# Redesigning a minibinder against a Kyrpidia phosphatase

The target is D,D-heptose 1,7-bisphosphate phosphatase from Kyrpidia.

Target sequence: MRPAVFLDRDGVINPYVAHIHRLGAFPLLPGVGAAVRRLNEAGLWVFVVTNQGGVGLGYMDEKDVRRMHQRMRQRLSAEKARIDAIRFCPHAPRSGCSCRKPAPAMLLDLMQAYPVDRELSFIVGDRESDVEAGHRAGIRAVRIGDGPTRAEFRAPDLPAAVNLILTYHRVKREMKIKR

Starting binder: DDDDEDDDEEDELLDLIEELILIFIFQLQYFQYKVKKIRKDKDKGKDKKDAYKDAFDLFIRDVLNSMARYIAKL

Predicted complex (target, then binder):
């Protein structure tokens, strides 16, 4: 059993860019590569769970999403960082699908596919739909940014969220040893 | 409270206290980030007093709400 970090993609890994699927490259937000590498080195599962409603709205197809995710993996690999698995929801908002966040389905699917320690796991996102998906899946959340949130914690960006998560784990491990 | 269940209750109390402390510490870290950002914002000038109040209000609300939600789950 290993703790997992579930990452939203847009606004956490990459900046919000109109028609990002049309770019020749996948831009990373500052410090994301090193942050993901730190999670890898600490032995955590690193997953991406993302709503890609542009597919259901007709702005792109699923092949565009998969190509973009291949570029994401390549950019991260250049910084010695790895994503262990990716799930995305292609459905338009309010389409009645079962997978779009805040539904927990993508997270639960990964928890069935991988031996995840839920008690030490987190979702990181900049929208409350991420926070709610995590809570419905039984994990804590780190909210990126200032908006109203039900998340347990806040951080300004992914590097800070990773610092927080790793510190949380260090404290819990040290307290177990003292008991 | 003087049998084997006392050990389990003590561990549960320590877990609660640890979580509340972590909530406070990490919310304080975010507040410190906001304060540093306000200090460096040249556009706010004399409006910084209101910005500091807003950051402090967010910190207090987040701490109290996060702690209350954790306690309610127990």
């Amino acid at each position: 059993m290993r703790p997992a970090v579930f990452l939203d993609r847009d606004g956490v890994i990459n900046p919000y860019v109109a028609h990002i699927h049309r770019l020749g490259a996948f831009p990373l937000l500052p410090g994301v590569g090193a942050a993901v590498r730190r999670l890898n080195e600490a032995g955590l599962w690193v997953f991406v769970v993302t709503n890609q409603g542009g597919v259901g709205l007709g702005y792109m197809d699923e092949k565009d999403v998969r190509r973009m995710h291949q570029r994401m993996r390549q950019r991260l690999s250049a910084e010695k960082a790895r994503i262990d698995a990716i799930r995305f929801c292609p459905h338009a908002p309010r389409s009645g699908c079962s997978c779009r966040k805040p539904a927990p389905a993508m997270l639960l699917d990964l928890m069935q596919a991988y031996p995840v320690d839920r008690e030490l796991s987190f979702i990181v996102g900049d929208r409350e739909s991420d926070v709610e998906a995590g809570h419905r899946a039984g994990i804590r959340a780190v909210r990126i940014g200032d908006g109203p949130t039900r998340a347990e914690f806040r951080a300004p960006d992914l590097p800070a969220a990773v610092n927080l998560i790793l510190t949380y784990h260090r404290v819990k491990r040290e307290m177990k040893i003292k008991r | 409270d003087d049998d084997d269940e006392d050990d389990d209750e003590e561990d549960e109390l320590l877990d609660l206290i640890e979580e509340l402390i972590l909530i406070f510490i990490f919310q304080l870290q975010y507040f410190q980030y906001k304060v540093k950002k306000i200090r460096k914002d040249k556009d706010k000038g004399k409006d910084k007093k209101d910005a500091y109040k807003d950051a402090f209000d967010l910190f207090i609300r987040d701490v109290l709400n996060s702690m209350a939600r954790y306690i309610a789950k127990l």

All structures and binding effects here are computed, not measured, and may be mistaken.

Round 1. The binder's first helix takes aspartate 11 to asparagine, glutamate 18 to arginine and isoleucine 23 to phenylalanine, and its second takes arginine 69 to lysine. On the target, Asp11 grazes Arg179, Glu18 pairs with Lys172 and Arg179, Ile23 rests on Phe153, and Arg69 meets Arg150. Before I order this, does it hurt binding? Prediction: yes, binding suffers. Lys69 gains a salt bridge to the target's Glu152, but Arg18 loses both of glutamate's and brings positive charge to a positive patch, a plausible cost. The starting design remains the incumbent.

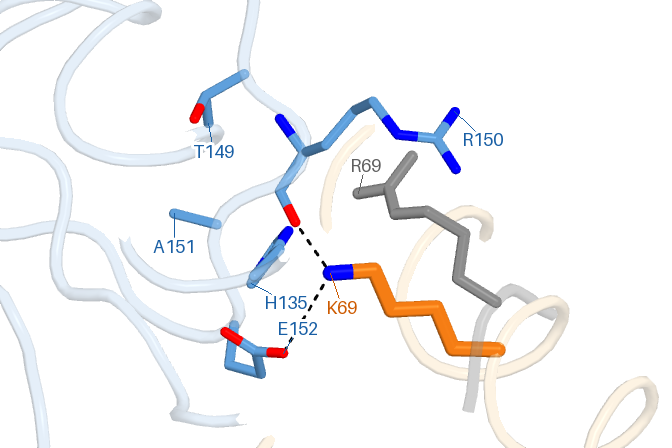
Arginine 69 to lysine near the target's His135, Arg150 and Glu152, with the old side chain gray, the new one orange and target residues blue. In every panel, a dashed line is a polar contact in that particular model; the text goes by what most predictions agree on, which may be fewer bonds.

Round 2. Next come aspartate 11 to glutamate, glutamate 18 to leucine, leucine 58 to glutamine and asparagine 65 to isoleucine. Asp11 and Glu18 sit as before; in the second helix, Leu58 leans on the target's Arg154 and Asn65 has no steady partner. Is this a stronger binder? Prediction: yes, stronger. Glu11 bridges to the target's Arg179, Leu18 covers Val171 and Met175, Gln58 hydrogen-bonds to Asp146 and the Gly147 backbone, and Ile65 lies against Arg150. Greasy contact and new hydrogen bonds may both contribute. All four substitutions carry forward.

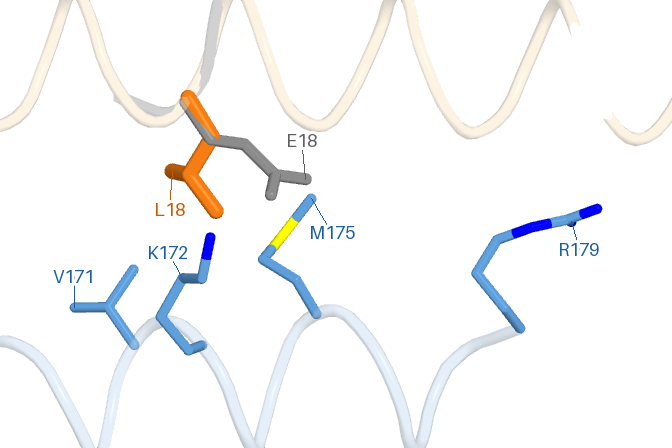
Glutamate 18 to leucine, with the target's Val171, Lys172, Met175 and Arg179.

Round 3. This variant combines phenylalanine 26 to methionine, tyrosine 33 to threonine, lysine 34 to arginine and isoleucine 65 to lysine. Phe26 nestles among the target's Phe153, Leu164, Thr167 and Tyr168, while Tyr33 touches Pro156, Lys34 pairs with Asp146, and Ile65 meets Arg150. How does it compare with the incumbent? Prediction: it probably underperforms badly. No reliable complex emerges, so explanations are guesses: two aromatic rings are gone, and Lys65 could repel the target's arginine.

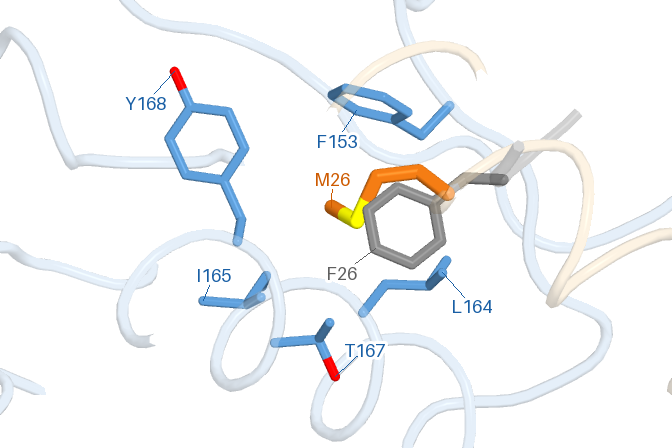
Phenylalanine 26 to methionine, with the target's Phe153, Leu164, Thr167 and Tyr168.

Round 4. Suppose we introduce phenylalanine 26 to leucine, glutamine 29 to glutamate, glutamine 58 to methionine and leucine 74 to phenylalanine. Phe26 occupies its hydrophobic site, Gln58 bonds to the target's Asp146 and Gly147, and the other two make no lasting contact. What happens to binding? Prediction: it probably weakens. Leu26 keeps the ring's neighbors but may fill the space less well, and Met58 loses both hydrogen bonds.

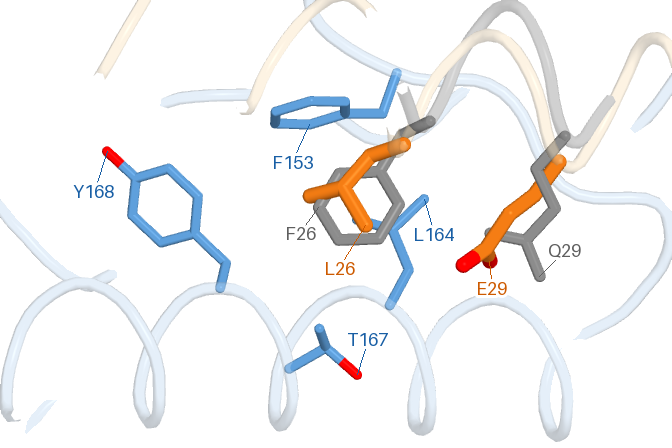
Phenylalanine 26 to leucine and glutamine 29 to glutamate, with the target's Phe153, Leu164, Thr167 and Tyr168.

Round 5. Now take glutamate 19 to serine and aspartate 62 to glutamate. Glu19 forms salt bridges with the target's Arg140 and Lys172 and a hydrogen bond with Tyr168; Asp62 pairs with Arg154. Is this an improvement? Prediction: no, a large step backward. Glu62 keeps its salt bridge, but Ser19 manages only a hydrogen bond to the target's Lys172, and the binder shifts. A short, neutral side chain probably cannot replace the acid's network.

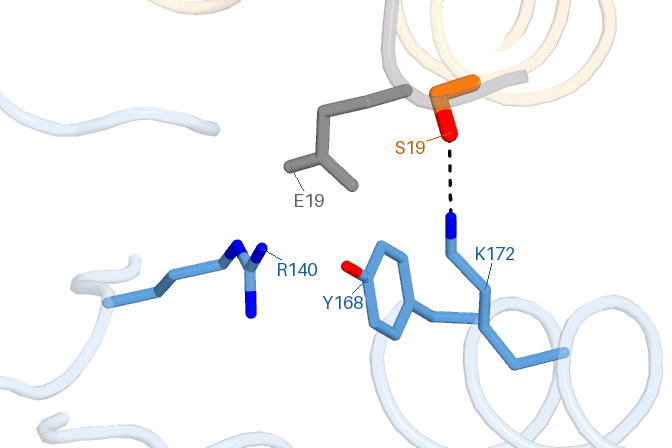
Glutamate 19 to serine, with the target's Arg140, Tyr168 and Lys172.

Round 6. Consider glutamate 19 to isoleucine with glutamine 58 to aspartate. The old residues hold the target's Arg140, Tyr168 and Lys172, and its Asp146, Gly147 and Arg154, respectively. Would this order hurt binding? Prediction: yes, severely. Ile19 touches only the target's Met175, and Asp58 finds no steady partner. Both polar networks vanish, and the new acid may be unwelcome near the target's Asp146.

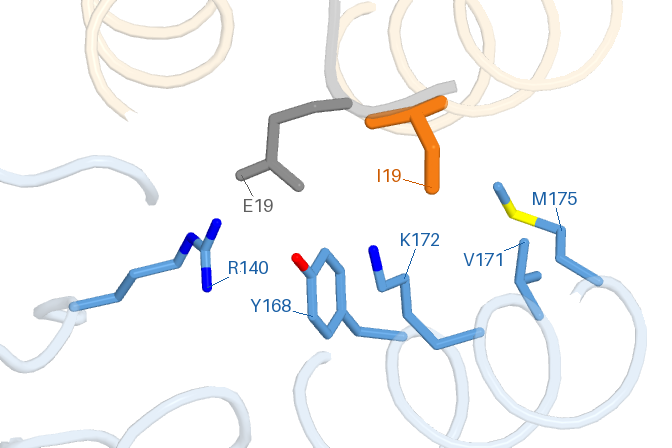
Glutamate 19 to isoleucine, with the target's Arg140, Tyr168, Lys172 and Met175.

Round 7. The substitutions are leucine 14 to glutamate, glutamate 19 to aspartate, arginine 39 to alanine and glutamine 58 to arginine. Leu14 and Arg39 have no steady target contact, while Glu19 and Gln58 hold their polar networks. Does this bind more strongly than the incumbent? Prediction: no, more weakly. Glu14 reaches the target's Arg179. Asp19 keeps its salt bridges and hydrogen bond but sits near the target's Glu119, and Arg58 merely brushes Gly147. Charge repulsion or the bonds lost at position 58 could explain the drop.

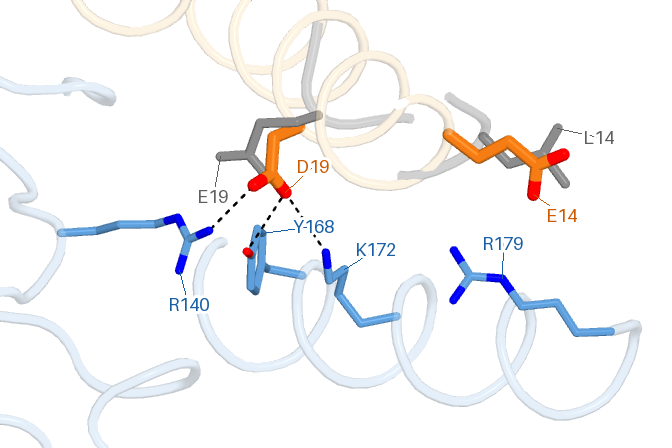
Glutamate 19 to aspartate and leucine 14 to glutamate, with the target's Arg140, Tyr168, Lys172 and Arg179.

Round 8. Here we have glutamate 11 to aspartate and lysine 34 to arginine. The old residues pair with the target's Arg179 and Asp146, respectively. How does this fare against the incumbent? Prediction: it probably matches it. Arg34 preserves its salt bridge, while Asp11 falls short of making one, suggesting that the bridge at position 11 matters little. The incumbent stays.

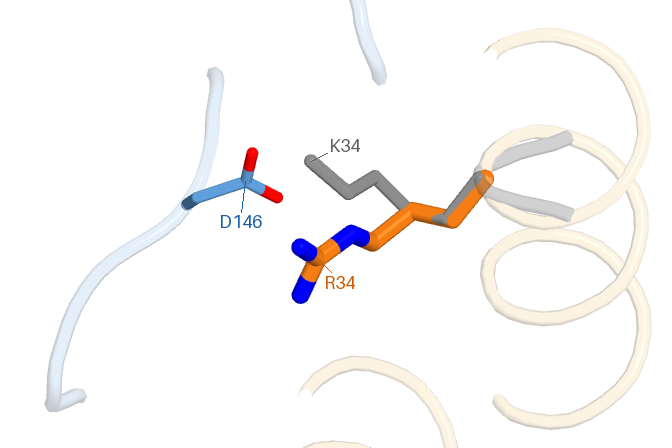
Lysine 34 to arginine, with the target's Asp146.

Round 9. Suppose we make glutamate 11 to glutamine, leucine 22 to valine, phenylalanine 26 to tyrosine and arginine 69 to lysine. Glu11 meets the target's Arg179, Leu22 lies on Tyr168 and Val171, Phe26 fills its site, and Arg69 bonds to His135 and Glu152. What becomes of binding? Prediction: it probably weakens sharply. The binder cannot be placed with confidence. Valine is shorter and less suited to helices, and tyrosine's hydroxyl may crowd the site, but neither is tested alone.

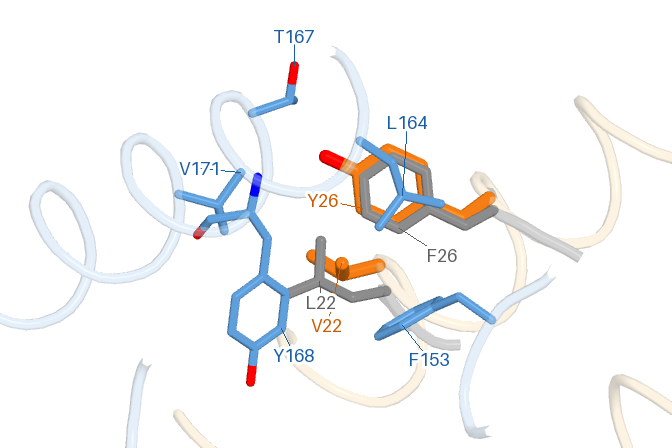
Phenylalanine 26 to tyrosine and leucine 22 to valine, with the target's Phe153, Leu164, Tyr168 and Val171.

Round 10. Try glutamate 11 to aspartate with leucine 18 to tryptophan. Glu11 pairs with the target's Arg179, and Leu18 covers Val171 and Met175. Does this improve on the incumbent? Prediction: no, it is on par, and the incumbent stays. Asp11 touches the arginine without a salt bridge, and Trp18 covers the same two residues as leucine. That patch seems open enough for a large hydrophobic group, without rewarding the bulk.

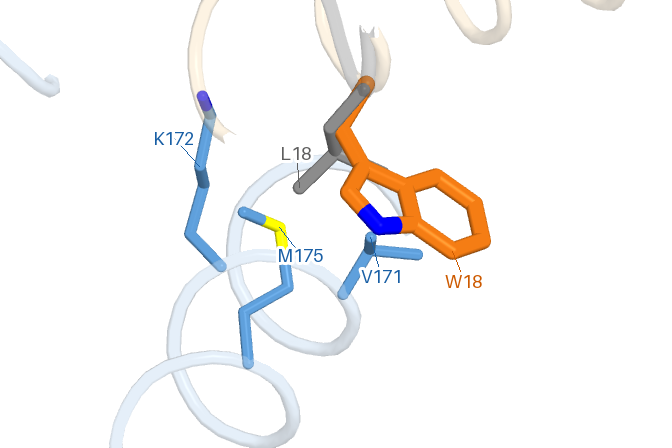
Leucine 18 to tryptophan, with the target's Val171, Lys172 and Met175.

Round 11. This pair is leucine 22 to asparagine and aspartate 62 to tyrosine. Leu22 sits on the target's Tyr168 and Val171, and Asp62 pairs with Arg154. Before it goes on the order sheet, does it hurt binding? Prediction: yes, greatly. No dependable binding arrangement appears. A polar amide on a greasy surface could be responsible, as could replacing a small acid with a bulky, neutral ring.

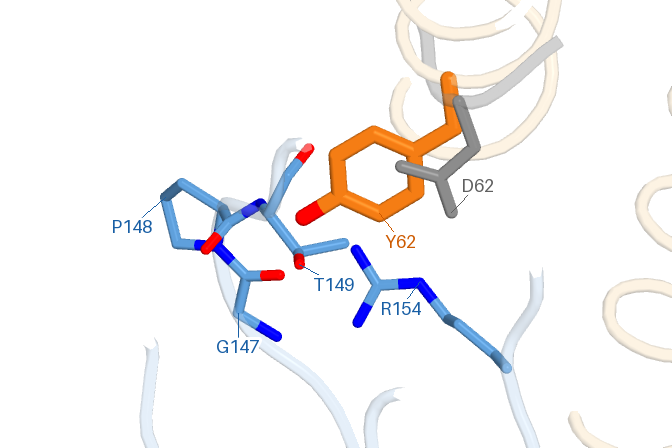
Aspartate 62 to tyrosine, overlaid on the incumbent's pose, with the target's Gly147, Pro148, Thr149 and Arg154.

Round 12. We combine glutamate 11 to lysine, leucine 18 to glutamate, leucine 22 to aspartate and aspartate 62 to glutamine. The two acids pair with the target's Arg179 and Arg154, and the leucines cover Tyr168, Val171 and Met175. Is the result a stronger binder? Prediction: no, far weaker. The modelled complex is again too uncertain to read. Burying charge on the target's hydrophobic helix face is probably costly, and both arginines lose an acidic partner.

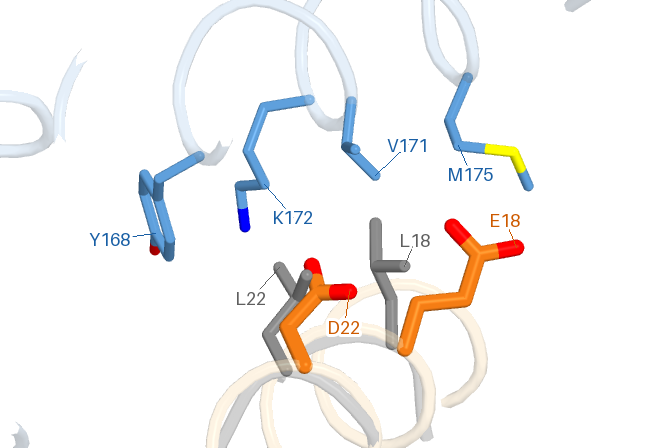
Leucine 18 to glutamate and leucine 22 to aspartate, overlaid on the incumbent's pose, with the target's Tyr168, Val171, Lys172 and Met175.

Round 13. Next are glutamate 19 to tryptophan and phenylalanine 26 to aspartate. Glu19 bridges the target's Arg140 and Lys172, and Phe26 sits between Phe153 and the helix bearing Tyr168. How does this measure up? Prediction: it probably falls far below the incumbent. Trp19 spreads over the target's Arg140, Glu152, Phe153 and Tyr168, and Asp26 bonds to the Arg154 backbone, while the binder's Gln58 loses its grip. The new contacts apparently cannot repay lost salt bridges and a charge in a hydrophobic site.

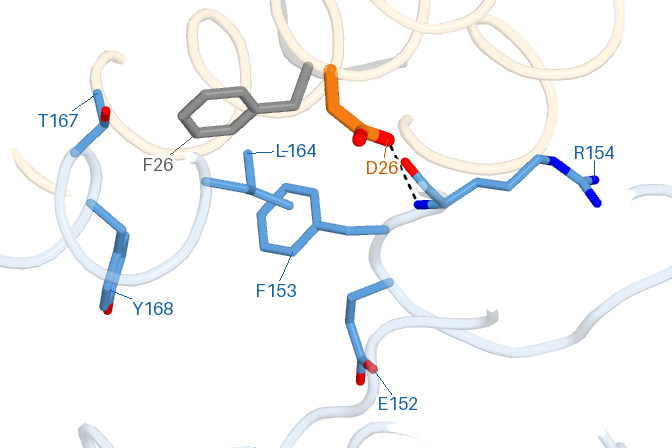
Phenylalanine 26 to aspartate, with the target's Phe153, Arg154, Leu164 and Tyr168.

Round 14. Suppose we introduce leucine 14 to glutamate and serine 66 to alanine. Leu14 has no steady partner, and Ser66 hydrogen-bonds to the backbone of the target's Ala151 and Glu152. What happens to binding? Prediction: it likely improves. Glu14 forms a salt bridge with the target's Arg179, and Ala66 stays against Glu152 without the hydrogen bonds. The added charge pair may help, as may alanine's preference for helices. Both substitutions join the incumbent.

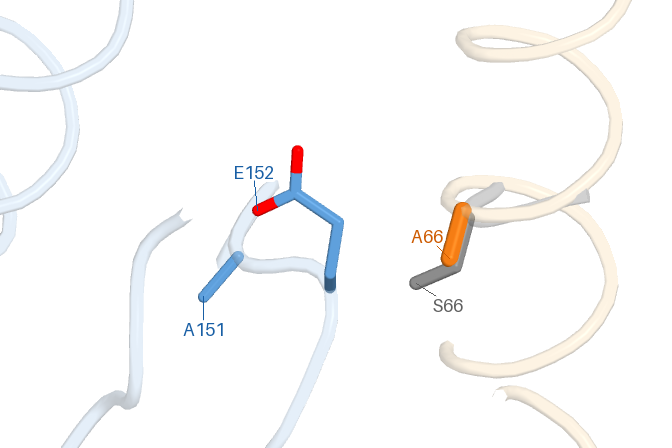
Serine 66 to alanine, with the target's Ala151 and Glu152.

Round 15. The set is glutamate 11 to isoleucine, aspartate 15 to phenylalanine, leucine 18 to serine and alanine 66 to glutamine. Both acids engage the target's Arg179, Leu18 covers Val171 and Met175, and Ala66 touches Glu152. Is this an improvement? Prediction: no, a step backward. Phe15 settles on the target's Lys172, Met175 and Lys176, Ser18 bonds to Lys172, and Gln66 to the Arg150 and Ala151 backbone. Yet Arg179 loses its salt bridges, and leucine's cover and the binder's Gln58 hydrogen bonds go too, probably outweighing the gains.

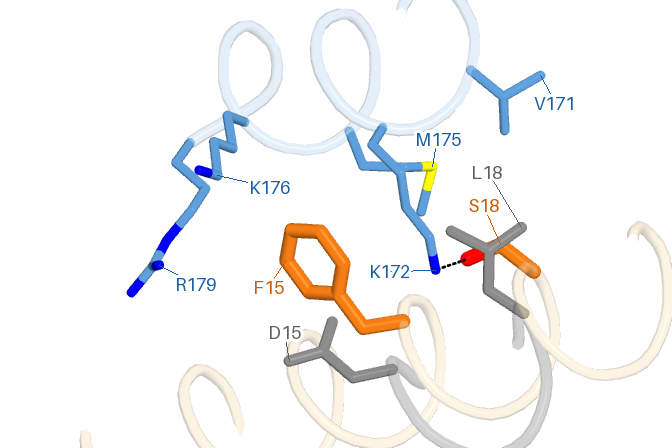
Aspartate 15 to phenylalanine and leucine 18 to serine, with the target's Val171, Lys172, Met175 and Arg179.

Round 16. Take glutamine 27 to aspartate and tyrosine 33 to isoleucine. Gln27 hydrogen-bonds to the backbone of the target's Glu152, and Tyr33 rests on Pro156. If I order it, will binding be hurt? Prediction: yes, it suffers. Asp27 only skims the target's Arg154, and Ile33 hardly reaches Pro156. Aspartate lacks glutamine's hydrogen-bond donor, and isoleucine lacks a flat ring to lay on proline; either could matter.

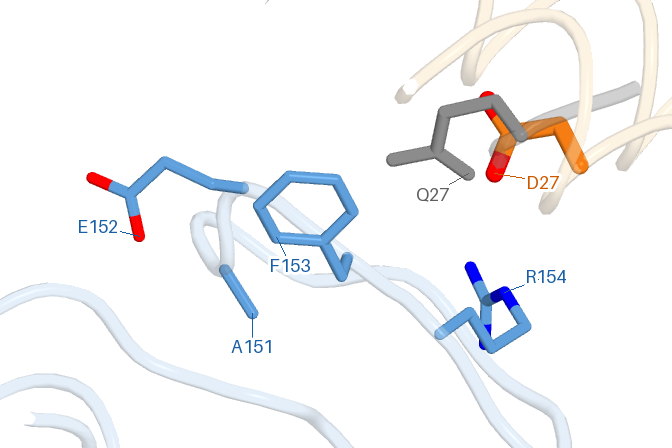
Glutamine 27 to aspartate, with the target's Ala151, Glu152, Phe153 and Arg154.

Round 17. This variant has leucine 18 to methionine, leucine 22 to methionine, glutamine 27 to histidine and lysine 34 to histidine. The leucines cover the target's Tyr168, Val171 and Met175, Gln27 bonds to the Glu152 backbone, and Lys34 pairs with Asp146. Is it a stronger binder? Prediction: no, equivalent. The methionines keep the leucines' contacts, and His27 keeps the backbone bond. His34 loses its salt bridge, but the binder's Lys37 takes over, perhaps compensating. The incumbent stays.

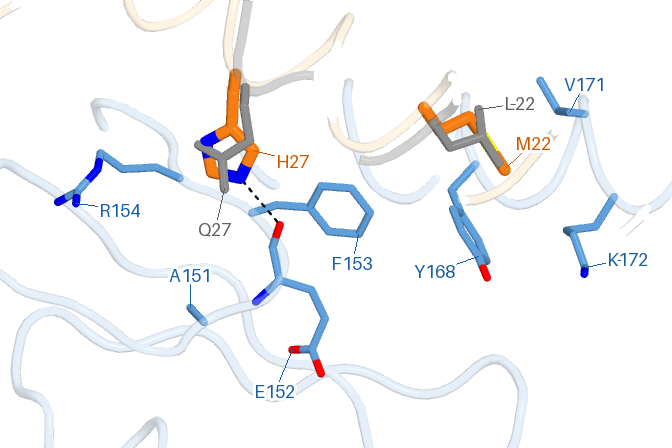
Leucine 22 to methionine and glutamine 27 to histidine, with the target's Glu152, Phe153, Tyr168 and Val171.

The best design overall comes from round 14, with Glu11, Glu14, Leu18, Gln58, Ile65 and Ala66. It is predicted to bind better than the start, through a confidently modelled interface.

Final binder: DDDDEDDDEEEELEDLILELILIFIFQLQYFQYKVKKIRKDKDKGKDKKDAYKDAFDQFIRDVLIAMARYIAKL

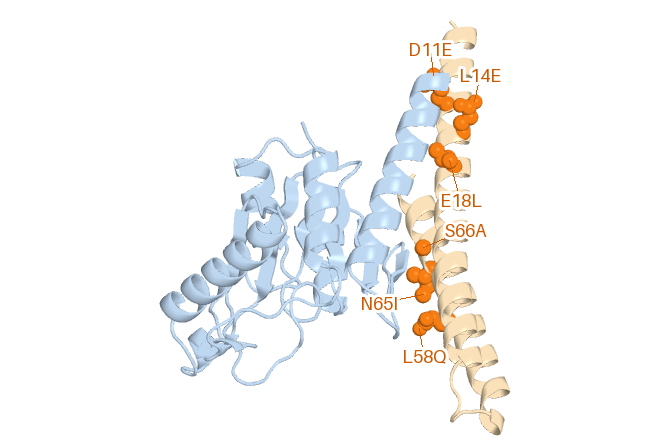
The final complex, with the target pale blue, the binder pale orange and side chains that differ from the start as orange spheres.

What does this target want? Substitutions always came in groups, so each preference is an inference. The predictions favor a hydrophobic stripe on the binder's first helix: leucine, methionine or tryptophan at 18, leucine or methionine at 22, and phenylalanine at 26, facing the target's Phe153, Leu164, Tyr168, Val171 and Met175.

Around that stripe, they favor acids opposite the target's positive charges: Glu19 for Arg140, Glu14 and Asp15 for Arg179, and Asp62 for Arg154. They also favor hydrogen-bond donors at 27 for the target's Glu152 backbone and at 58, as glutamine, for Asp146 and Gly147. Tyr33 on the target's Pro156, and Ile65 and Ala66 against its Arg150 and Glu152, round out the preferred surface, while binder positions 11 and 34 look more forgiving.

The predictions argue against polar or charged side chains in the stripe, against shortening Leu22, and against replacing Glu19, Phe26, Gln58 or Asp62, even with close chemical relatives.